# Reshaping a minibinder for a formyl transferase domain protein

The target was a formyl transferase N-terminal domain-containing protein from Pseudomonadota.

Target sequence: MSNEQTKKEPMQEAAAPKLVKSASKRKQKILFLGYSEKQTTLLDELIKLNCEVWHTEEKIKTTSGYDLVISYGYRHILPKYVIESSPAPIVNLHISYLPWNRGAHPNFWSFYDSTPSGVSIHLIDEGIDTGPIIYQKYVNFGAEEKTFVQTYKKLIQEIEQLFKENIENIVTKNFVAMPQRKKGSYHRVSDLPKDFSSWDSEFQIEVARLDRILLQK

Starting minibinder sequence: GGDDDEENRRRRERIVAIIREVIAELEALIAANEGTVEAEIARNLVGGFSFLIKSPNVTADELRRLVRRFLRANPEVDDPELLALVQRVLAL

This is the structural model for those sequences.
């Protein structure tokens, strides 16, 4: 939020209009964790809002110096000290309807457990996907989404649309986050059944197949 | 073994008839409660039940296992209409 554009800054006090007062024009400095500009358009959307966007997929030790941190597809758990010391909010994009399907593979567990499907934008706290919810919506699948790949693509479309619809509010921190109140559900990466065959499988067929295999064990 | 095959077919027909009634009531619950967690849960159950009853080999145990997984994952569900419907499936 500060001023800036031309090099031929006024050097005449007598001949040119004077700047009375500039609004703060310092760009919002955003740290984007996880997916790169090759994987999502969201970094470009932030740049269009005149944000300064920094990206990494690596572990970080601090969020100092950033106005906002966005985690989307980030494969590391942020350490407690990073979260506690963060001067900026840390916002996560998660492809489940929280509090259901915290953690790994929500696109599998919602079908196996018959829990709600959806997408959530929430603040990061010390737990895995336990922080207060900013925006969320249910996602339904029709005839066009039969495989896990197809439902995943729909969920990605929906979480990115939800972010884009609210991007100005997110960047300006003009939102209210509400605590998660229900127990929900949680899964680790290792909880995916070992006999799981492929994300190309139709989810109804694969869930039924896995149910039969696990019964026989 | 015509008698055994006929008895199995009639059992499946009774199971399927009950599940179709449950689906219809779940669909009514969805229509009356759009935008709630109860409607979304009902929608998922309709999808799972509808898929399973298409199989000529569907069993009551398979349907009950779907319900048991649902109940484990949704321990805080307290809607009496939804619970009554899933209890009908457990009672097969």
């Amino acid at each position: 939020m500060s001023n800036e554009q031309t090099k031929k800054e006024p050097m005449q006090e007598a001949a040119a209009p004077k700047l009375v007062k500039s609004a703060s024009k310092r760009k919002q400095k955003i740290l984007f964790l996880g997916y790169s500009e090759k994987q999502t358009t969201l970094l470009d959307e932030l740049i269009k809002l005149n944000c300064e966007v920094w990206h990494t997929e690596e572990k970080i030790k601090t969020t100092s110096g950033y106005d906002l941190v966005i985690s989307y597809g980030y494969r590391h758990i942020l350490p407690k000290y990073v979260i506690e010391s963060s001067p900026a909010p840390i916002v996560n994009l998660h492809i489940s309807y929280l509090p259901w399907n915290r953690g790994a593979h929500p696109n599998f567990w919602s079908f196996y457990d018959s829990t709600p499907s959806g997408v959530s934008i929430h603040l990061i706290d010390e737990g895995i996907d336990t922080g207060p919810i900013i925006y969320q919506k249910y996602v339904n699948f029709g005839a066009e989404e039969k495989t896990f790949v197809q439902t995943y693509k729909k969920l990605i479309q929906e979480i990115e649309q939800l972010f884009k619809e609210n991007i100005e509010n997110i960047v300006t921190k003009n939102f209210v986050a509400m605590p998660q109140r229900k127990k929900g559900s949680y899964h680790r990466v290792s909880d995916l059944p070992k006999d799981f065959s492929s994300w190309d499988s139709e989810f109804q067929i694969e869930v039924a197949r896995l149910d039969r295999i696990l019964l026989q064990k | 073994g015509g008698d055994d095959d006929e008895e199995n077919r009639r059992r499946r027909e009774r199971i399927v008839a009950i599940i179709r009634e449950v689906i219809a009531e779940l669909e009514a619950l969805i229509a009356a409660n759009e935008g709630t967690v109860e409607a979304e849960i009902a929608r998922n159950l309709v999808g799972g039940f509808s898929f399973l009853i298409k199989s000529p080999n569907v069993t009551a145990d398979e349907l009950r296992r779907l319900v048991r997984r649902f109940l484990r994952a949704n321990p805080e569900v307290d809607d009496p209409e939804l619970l009554a419907l899933v209890q009908r499936v457990l009672a097969l």

All structures and changes in binding described here were computed predictions, not measurements.

## 1. Glutamate 76 to methionine

Swapping the binder's glutamate 76 to methionine gave a candidate that was inferior by the score. From its loop, Glu76 had rested against the target's Lys182 and Lys183 and hydrogen-bonded to the Lys183 backbone. Methionine touched Trp100 and Lys182 but lost that bond. It also removed a negative charge beside two lysines, a plausible cost. The starting design remained the parent sequence.

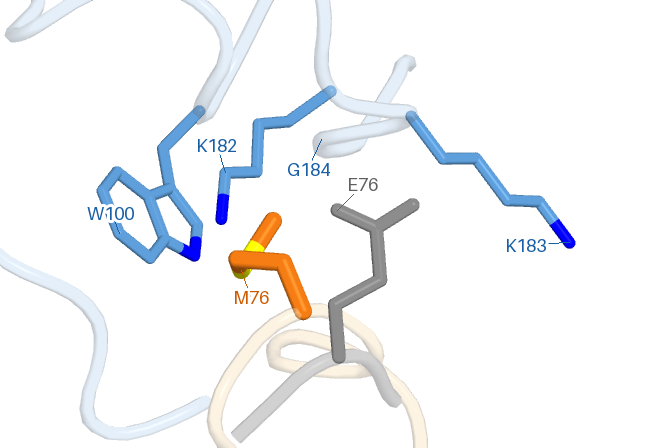
Glutamate 76 to methionine near Trp100, Lys182 and Lys183, with the old side chain gray, the new one orange and target residues blue. Throughout, dashed lines are the polar contacts of just the one model drawn; the text goes by what most predictions agree on, which may be fewer bonds.

## 2. Glycine 47 to alanine and phenylalanine 51 to alanine

Changing glycine 47 to alanine and phenylalanine 51 to alanine proved far inferior, and both swaps were dropped. No reliable bound arrangement emerged. In helix 2, Gly47 had made a backbone hydrogen bond to the target's Gln204, while Phe51 lay against Gln204 and Ile205. A new methyl group may have crowded that close approach, or losing the ring may have left a gap.

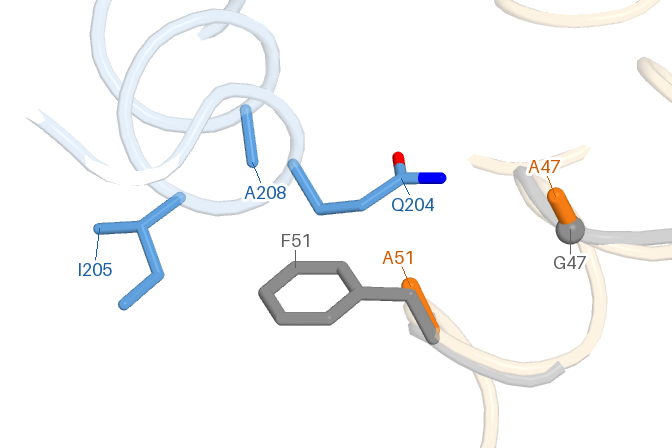
Glycine 47 to alanine and phenylalanine 51 to alanine, overlaid on the earlier pose near the target's Gln204, Ile205 and Ala208.

## 3. Glutamate 76 to asparagine

With glutamate 76 changed to asparagine, the candidate scored as inferior and was set aside. Asn76 kept both the contact with the target's Lys182 and the bond to the Lys183 backbone, while the binder's Pro75 took over the packing against Lys183. That bond was evidently not enough. Both replacements so far were neutral, suggesting that the negative charge mattered.

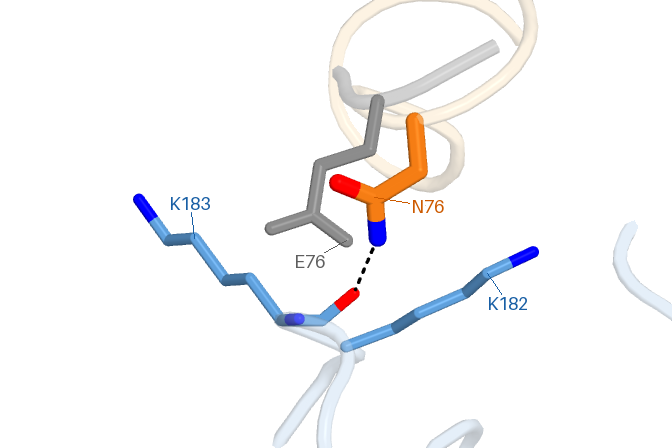
Glutamate 76 to asparagine beside the target's Lys182 and Lys183.

## 4. Glutamate 40 to leucine

The swap of glutamate 40 to leucine was inferior by the score, so the parent sequence stayed. In helix 2, Glu40 had leaned on the target's Tyr138, and leucine reached both Tyr138 and Pro116. A nonpolar side chain would seem to suit those rings, and the contacts did not explain the decline.

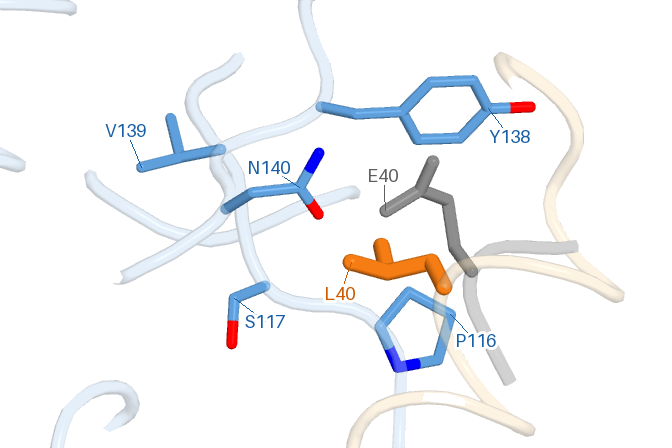
Glutamate 40 to leucine near the target's Pro116, Tyr138 and Asn140.

## 5. Leucine 52 to tryptophan

Taking leucine 52 to tryptophan produced a far inferior candidate, which was discarded. Leu52, in helix 2, had only grazed the target's Ala208, and with tryptophan the binder could not be placed confidently. The large indole may have lacked room or disturbed the binder's own helix packing.

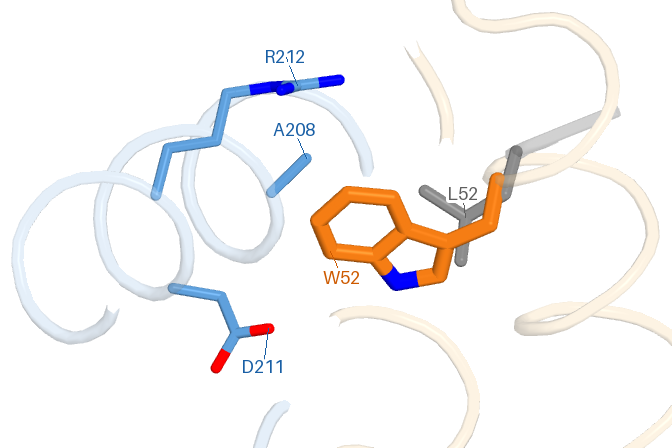
Leucine 52 to tryptophan near the target's Ala208, Asp211 and Arg212.

## 6. Asparagine 44 to lysine

Changing asparagine 44 to lysine made the candidate far superior by the score. From helix 2, Asn44 had touched the target's Ser114 and hydrogen-bonded to the Thr115 backbone. Lysine kept both interactions, added packing against Ser110 and Phe111, and formed a hydrogen bond to Ser117.

Length probably helped: lysine's hydrocarbon stem can lie against neighbors while its amino group reaches more distant oxygen atoms. This became the parent sequence.

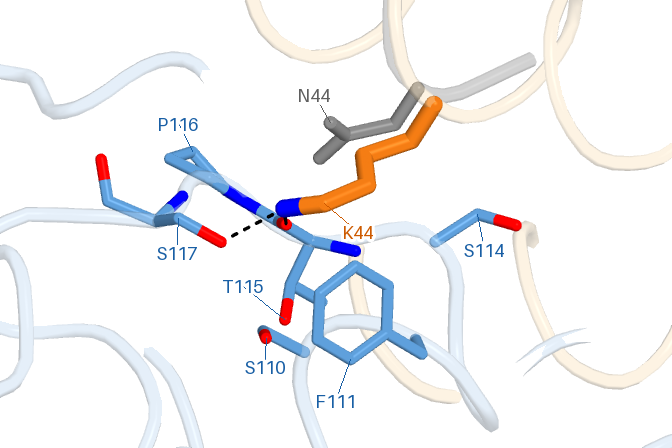
Asparagine 44 to lysine among the target's Ser110, Phe111, Ser114, Thr115 and Ser117.

## 7. Valine 37 to phenylalanine and arginine 69 to asparagine

Together, valine 37 to phenylalanine and arginine 69 to asparagine were far inferior, and neither was kept. Val37, in helix 2, had sat against the target's Trp100 and made a backbone hydrogen bond to Tyr138. Arg69, in helix 3, had packed against Tyr112, bonded to its backbone and formed a salt bridge with Asp211.

The candidate had no dependable pose. Asparagine lacks arginine's reach and charge, and phenylalanine is much bulkier than valine, so either could have been responsible.

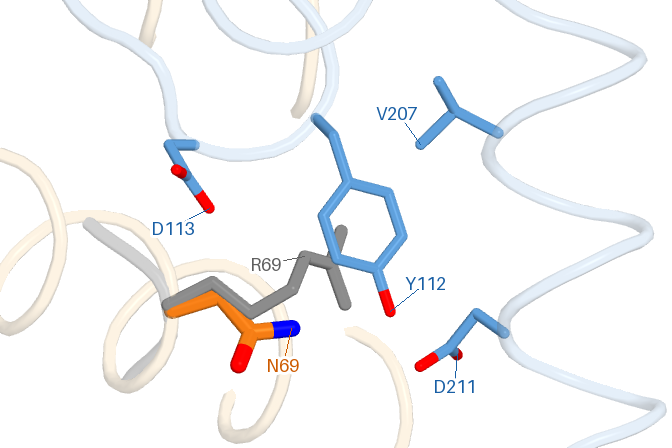
Arginine 69 to asparagine, overlaid on the earlier pose near the target's Tyr112, Asp113 and Asp211.

## 8. Leucine 66 to arginine

The score rated leucine 66 to arginine far inferior, leaving the parent sequence in place. Leu66, in helix 3, had just brushed the target's Ser114, and the variant yielded no trustworthy complex. Arginine may have been hard to accommodate among its binder neighbors in this sequence, which included Arg65, Arg69 and the bulky Phe70.

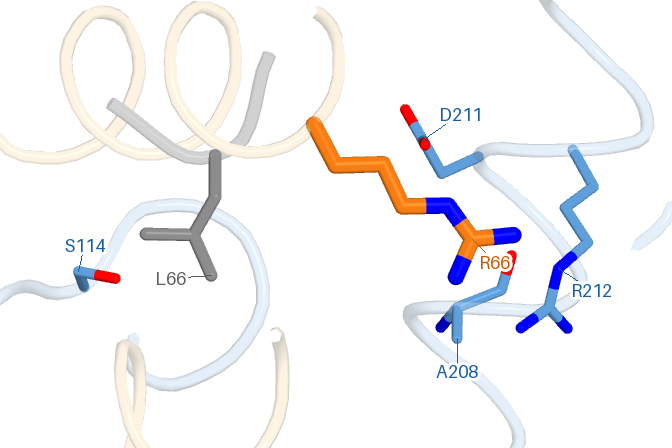
Leucine 66 to arginine, overlaid on the earlier pose near the target's Ser114, Ala208, Asp211 and Arg212.

## 9. Arginine 65 to leucine

Swapping arginine 65 to leucine was superior by the score. From helix 3, Arg65 had lain against the target's Asp211 and Leu215 and formed a salt bridge with Asp211. Leucine kept the packing without the bridge. The binder's Asp61 and Glu62 also gained contact with Leu215, while its Lys44 lost touch with Ser110.

A nonpolar partner probably suited Leu215, and the bridge may have been dispensable because the binder's Arg69 already paired with Asp211. The parent sequence now carried Lys44 and Leu65.

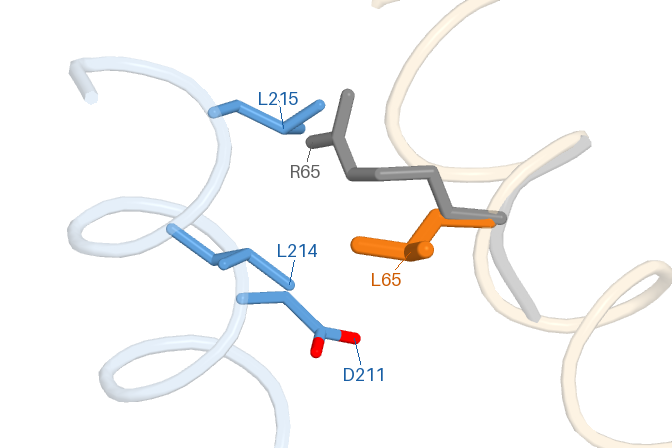
Arginine 65 to leucine beside the target's Asp211, Leu214 and Leu215.

## 10. Leucine 52 to phenylalanine and arginine 69 to tyrosine

A candidate combining leucine 52 to phenylalanine with arginine 69 to tyrosine came out far inferior and went no further. Its placement on the target was uncertain. Tyrosine could not replace Arg69's salt bridge to the target's Asp211, and phenylalanine again put a ring where Leu52 had skimmed Ala208. Both explanations fitted earlier candidates, but this pairing could not separate them.

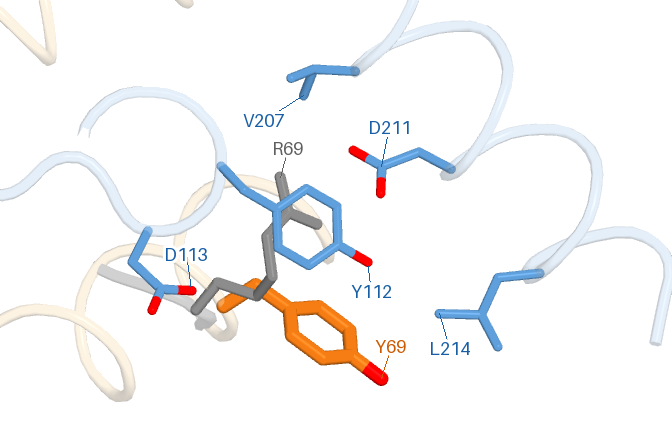
Arginine 69 to tyrosine, overlaid on the earlier pose near the target's Tyr112, Asp113 and Asp211.

## 11. Valine 37 to isoleucine and glutamate 62 to tyrosine

Valine 37 to isoleucine, paired with glutamate 62 to tyrosine, left the score about level, and the parent sequence stood. Ile37 preserved valine's contacts with the target's Trp100 and Tyr138 and also reached Lys182. In helix 3, Tyr62 still packed against Arg212 and Leu215 but lost glutamate's salt bridge to Arg212.

Elsewhere, the binder's Ala73 gained a backbone bond to Trp100, and its Phe51 lost contact with Ala208. Gains and losses may have canceled, or neither swap mattered much.

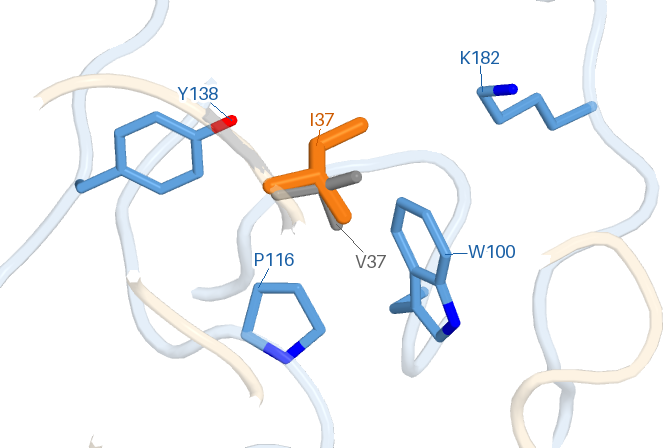
Valine 37 to isoleucine near the target's Trp100, Tyr138 and Lys182.

## 12. Leucine 66 to arginine and phenylalanine 70 to methionine

Leucine 66 to arginine together with phenylalanine 70 to methionine scored as superior, and both entered the parent sequence. Where leucine had hardly met the target, Arg66 packed against Val207 and formed a salt bridge with Asp211. Met70, one helical turn along, kept phenylalanine's contact with the target's Ser114. The binder's Ala73 gained a backbone bond to Trp100, while its Ile41 lost contact with Pro116.

The same arginine had fared badly in candidate 8, but two neighbors now differed. Flexible methionine may have made room for it, or the earlier removal of Arg65 may have eased charge repulsion and freed a place beside Asp211. Neither swap could take the credit alone.

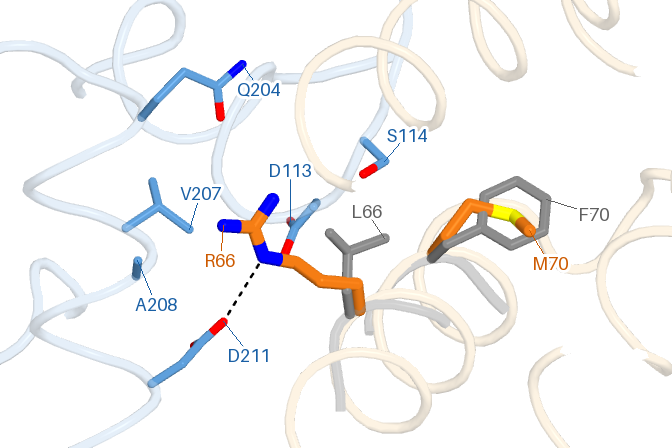
Leucine 66 to arginine and phenylalanine 70 to methionine near the target's Ser114, Val207 and Asp211.

## 13. Glutamate 40 to tyrosine

Changing glutamate 40 to tyrosine was roughly a tie by the score and was not adopted. Glu40 by now touched the target's Pro116 as well as Tyr138, and tyrosine did the same. Two binder-to-target hydrogen bonds disappeared, from the Val37 backbone to Tyr138 and from Arg43 to Asn140. The contacts left it unclear why tyrosine was tolerated when leucine had not been.

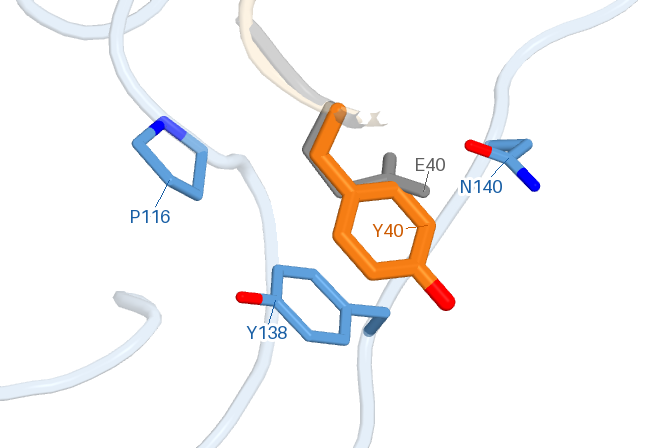
Glutamate 40 to tyrosine beside the target's Pro116, Tyr138 and Asn140.

## 14. Phenylalanine 51 to leucine and glutamate 76 to aspartate

The score barely distinguished phenylalanine 51 to leucine plus glutamate 76 to aspartate from the parent sequence, which was retained. Leu51 touched the target's Gln204 but no longer Ile205 or Ala208, and the binder's Gly47 lost its bond to Gln204. Asp76 stayed against the target's Lys182 without bonding to the Lys183 backbone.

Both swaps conserved the original chemistry, one hydrophobic and one acidic, which may explain why the lost contacts cost so little.

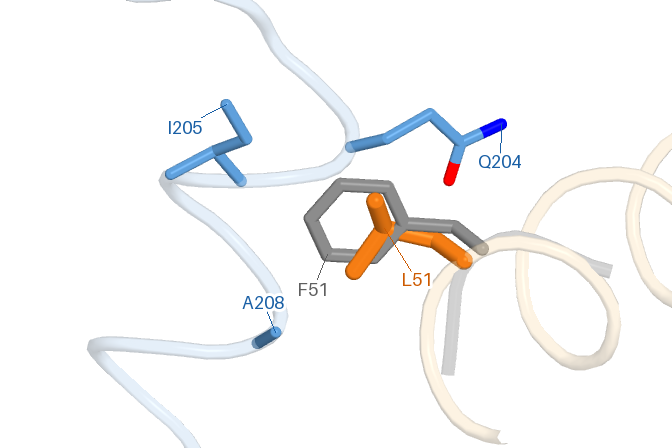
Phenylalanine 51 to leucine near the target's Gln204, Ile205 and Ala208.

## 15. Arginine 69 to lysine and glutamate 76 to glutamine

Arginine 69 to lysine with glutamate 76 to glutamine was far inferior by the score, and both were rejected. No convincing complex was modelled. Lysine kept the positive charge but lacked the broad guanidinium group that had probably helped Arg69 engage the target's Tyr112, Asp113 and Asp211 together. Glutamine, meanwhile, removed the negative charge near the target's Lys182. Either loss, or both, could have contributed.

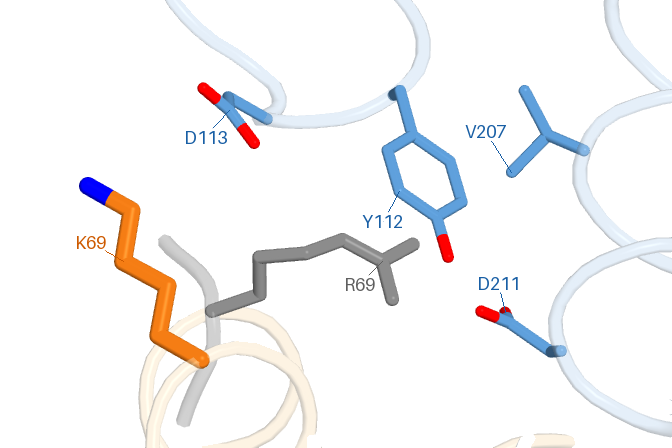
Arginine 69 to lysine near the target's Tyr112, Asp113 and Asp211.

## 16. Glutamate 62 to glutamine

Swapping glutamate 62 to glutamine left the score essentially unchanged, and the parent sequence kept its glutamate. Gln62 lost the salt bridge to the target's Arg212 and made only glancing contact with Arg212 and Leu215. As in candidate 11, that bridge appeared to contribute little.

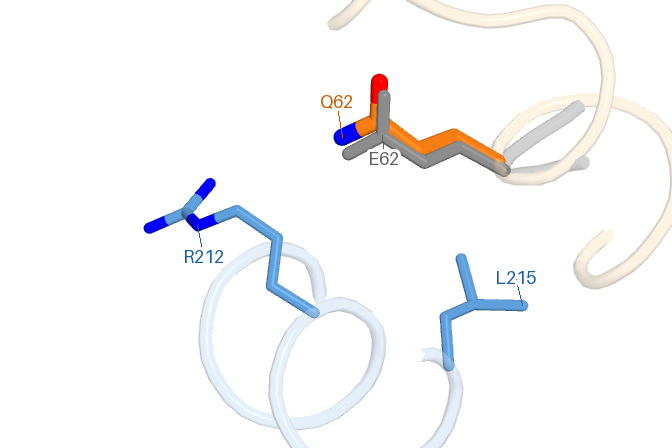
Glutamate 62 to glutamine beside the target's Arg212 and Leu215.

## The resulting design and the target's preferences

Candidate 12 was the best overall, far superior to the start by the score and with a confidently predicted interface. It carried asparagine 44 to lysine, arginine 65 to leucine, leucine 66 to arginine and phenylalanine 70 to methionine.

Final sequence: GGDDDEENRRRRERIVAIIREVIAELEALIAANEGTVEAEIARKLVGGFSFLIKSPNVTADELRLRVRRMLRANPEVDDPELLALVQRVLAL

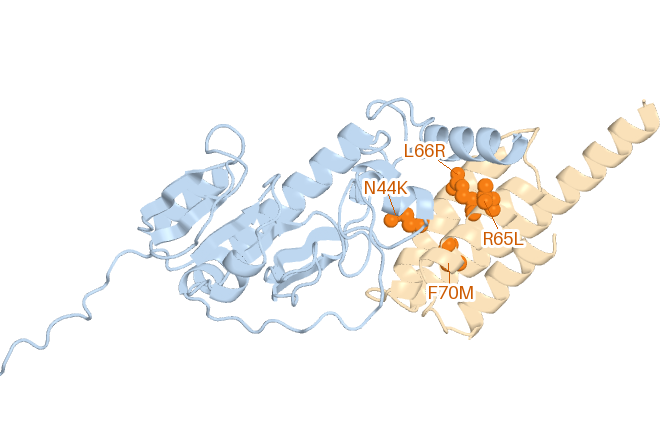
The final complex, with the target pale blue, the binder pale orange and the side chains that differ from the start as orange spheres.

In binder helix 2, the predictions favored lysine at 44, long enough to pack against the target's Phe111 and Ser114 while bonding to Thr115 and Ser117. They also supported keeping a modest branched side chain at 37 against Trp100, and glycine at 47 with a sizable hydrophobic residue at 51 near Gln204, although those positions were only changed in pairs.

In helix 3, they favored leucine at 65 against the target's Leu215 and arginines at 66 and 69 around Asp211. Arg66 was beneficial only in a design that also had Leu65 and Met70. Every candidate lacking Arg69 was far inferior, though each carried a second swap. In the following loop, an acidic residue at 76 suited the target's Lys182 and Lys183, whereas the charge at binder position 62 appeared optional.

The predictions argued against aromatic bulk at binder position 52, leucine at 40, neutral residues at 76, and adding Arg66 while Arg65 and Phe70 were still in place.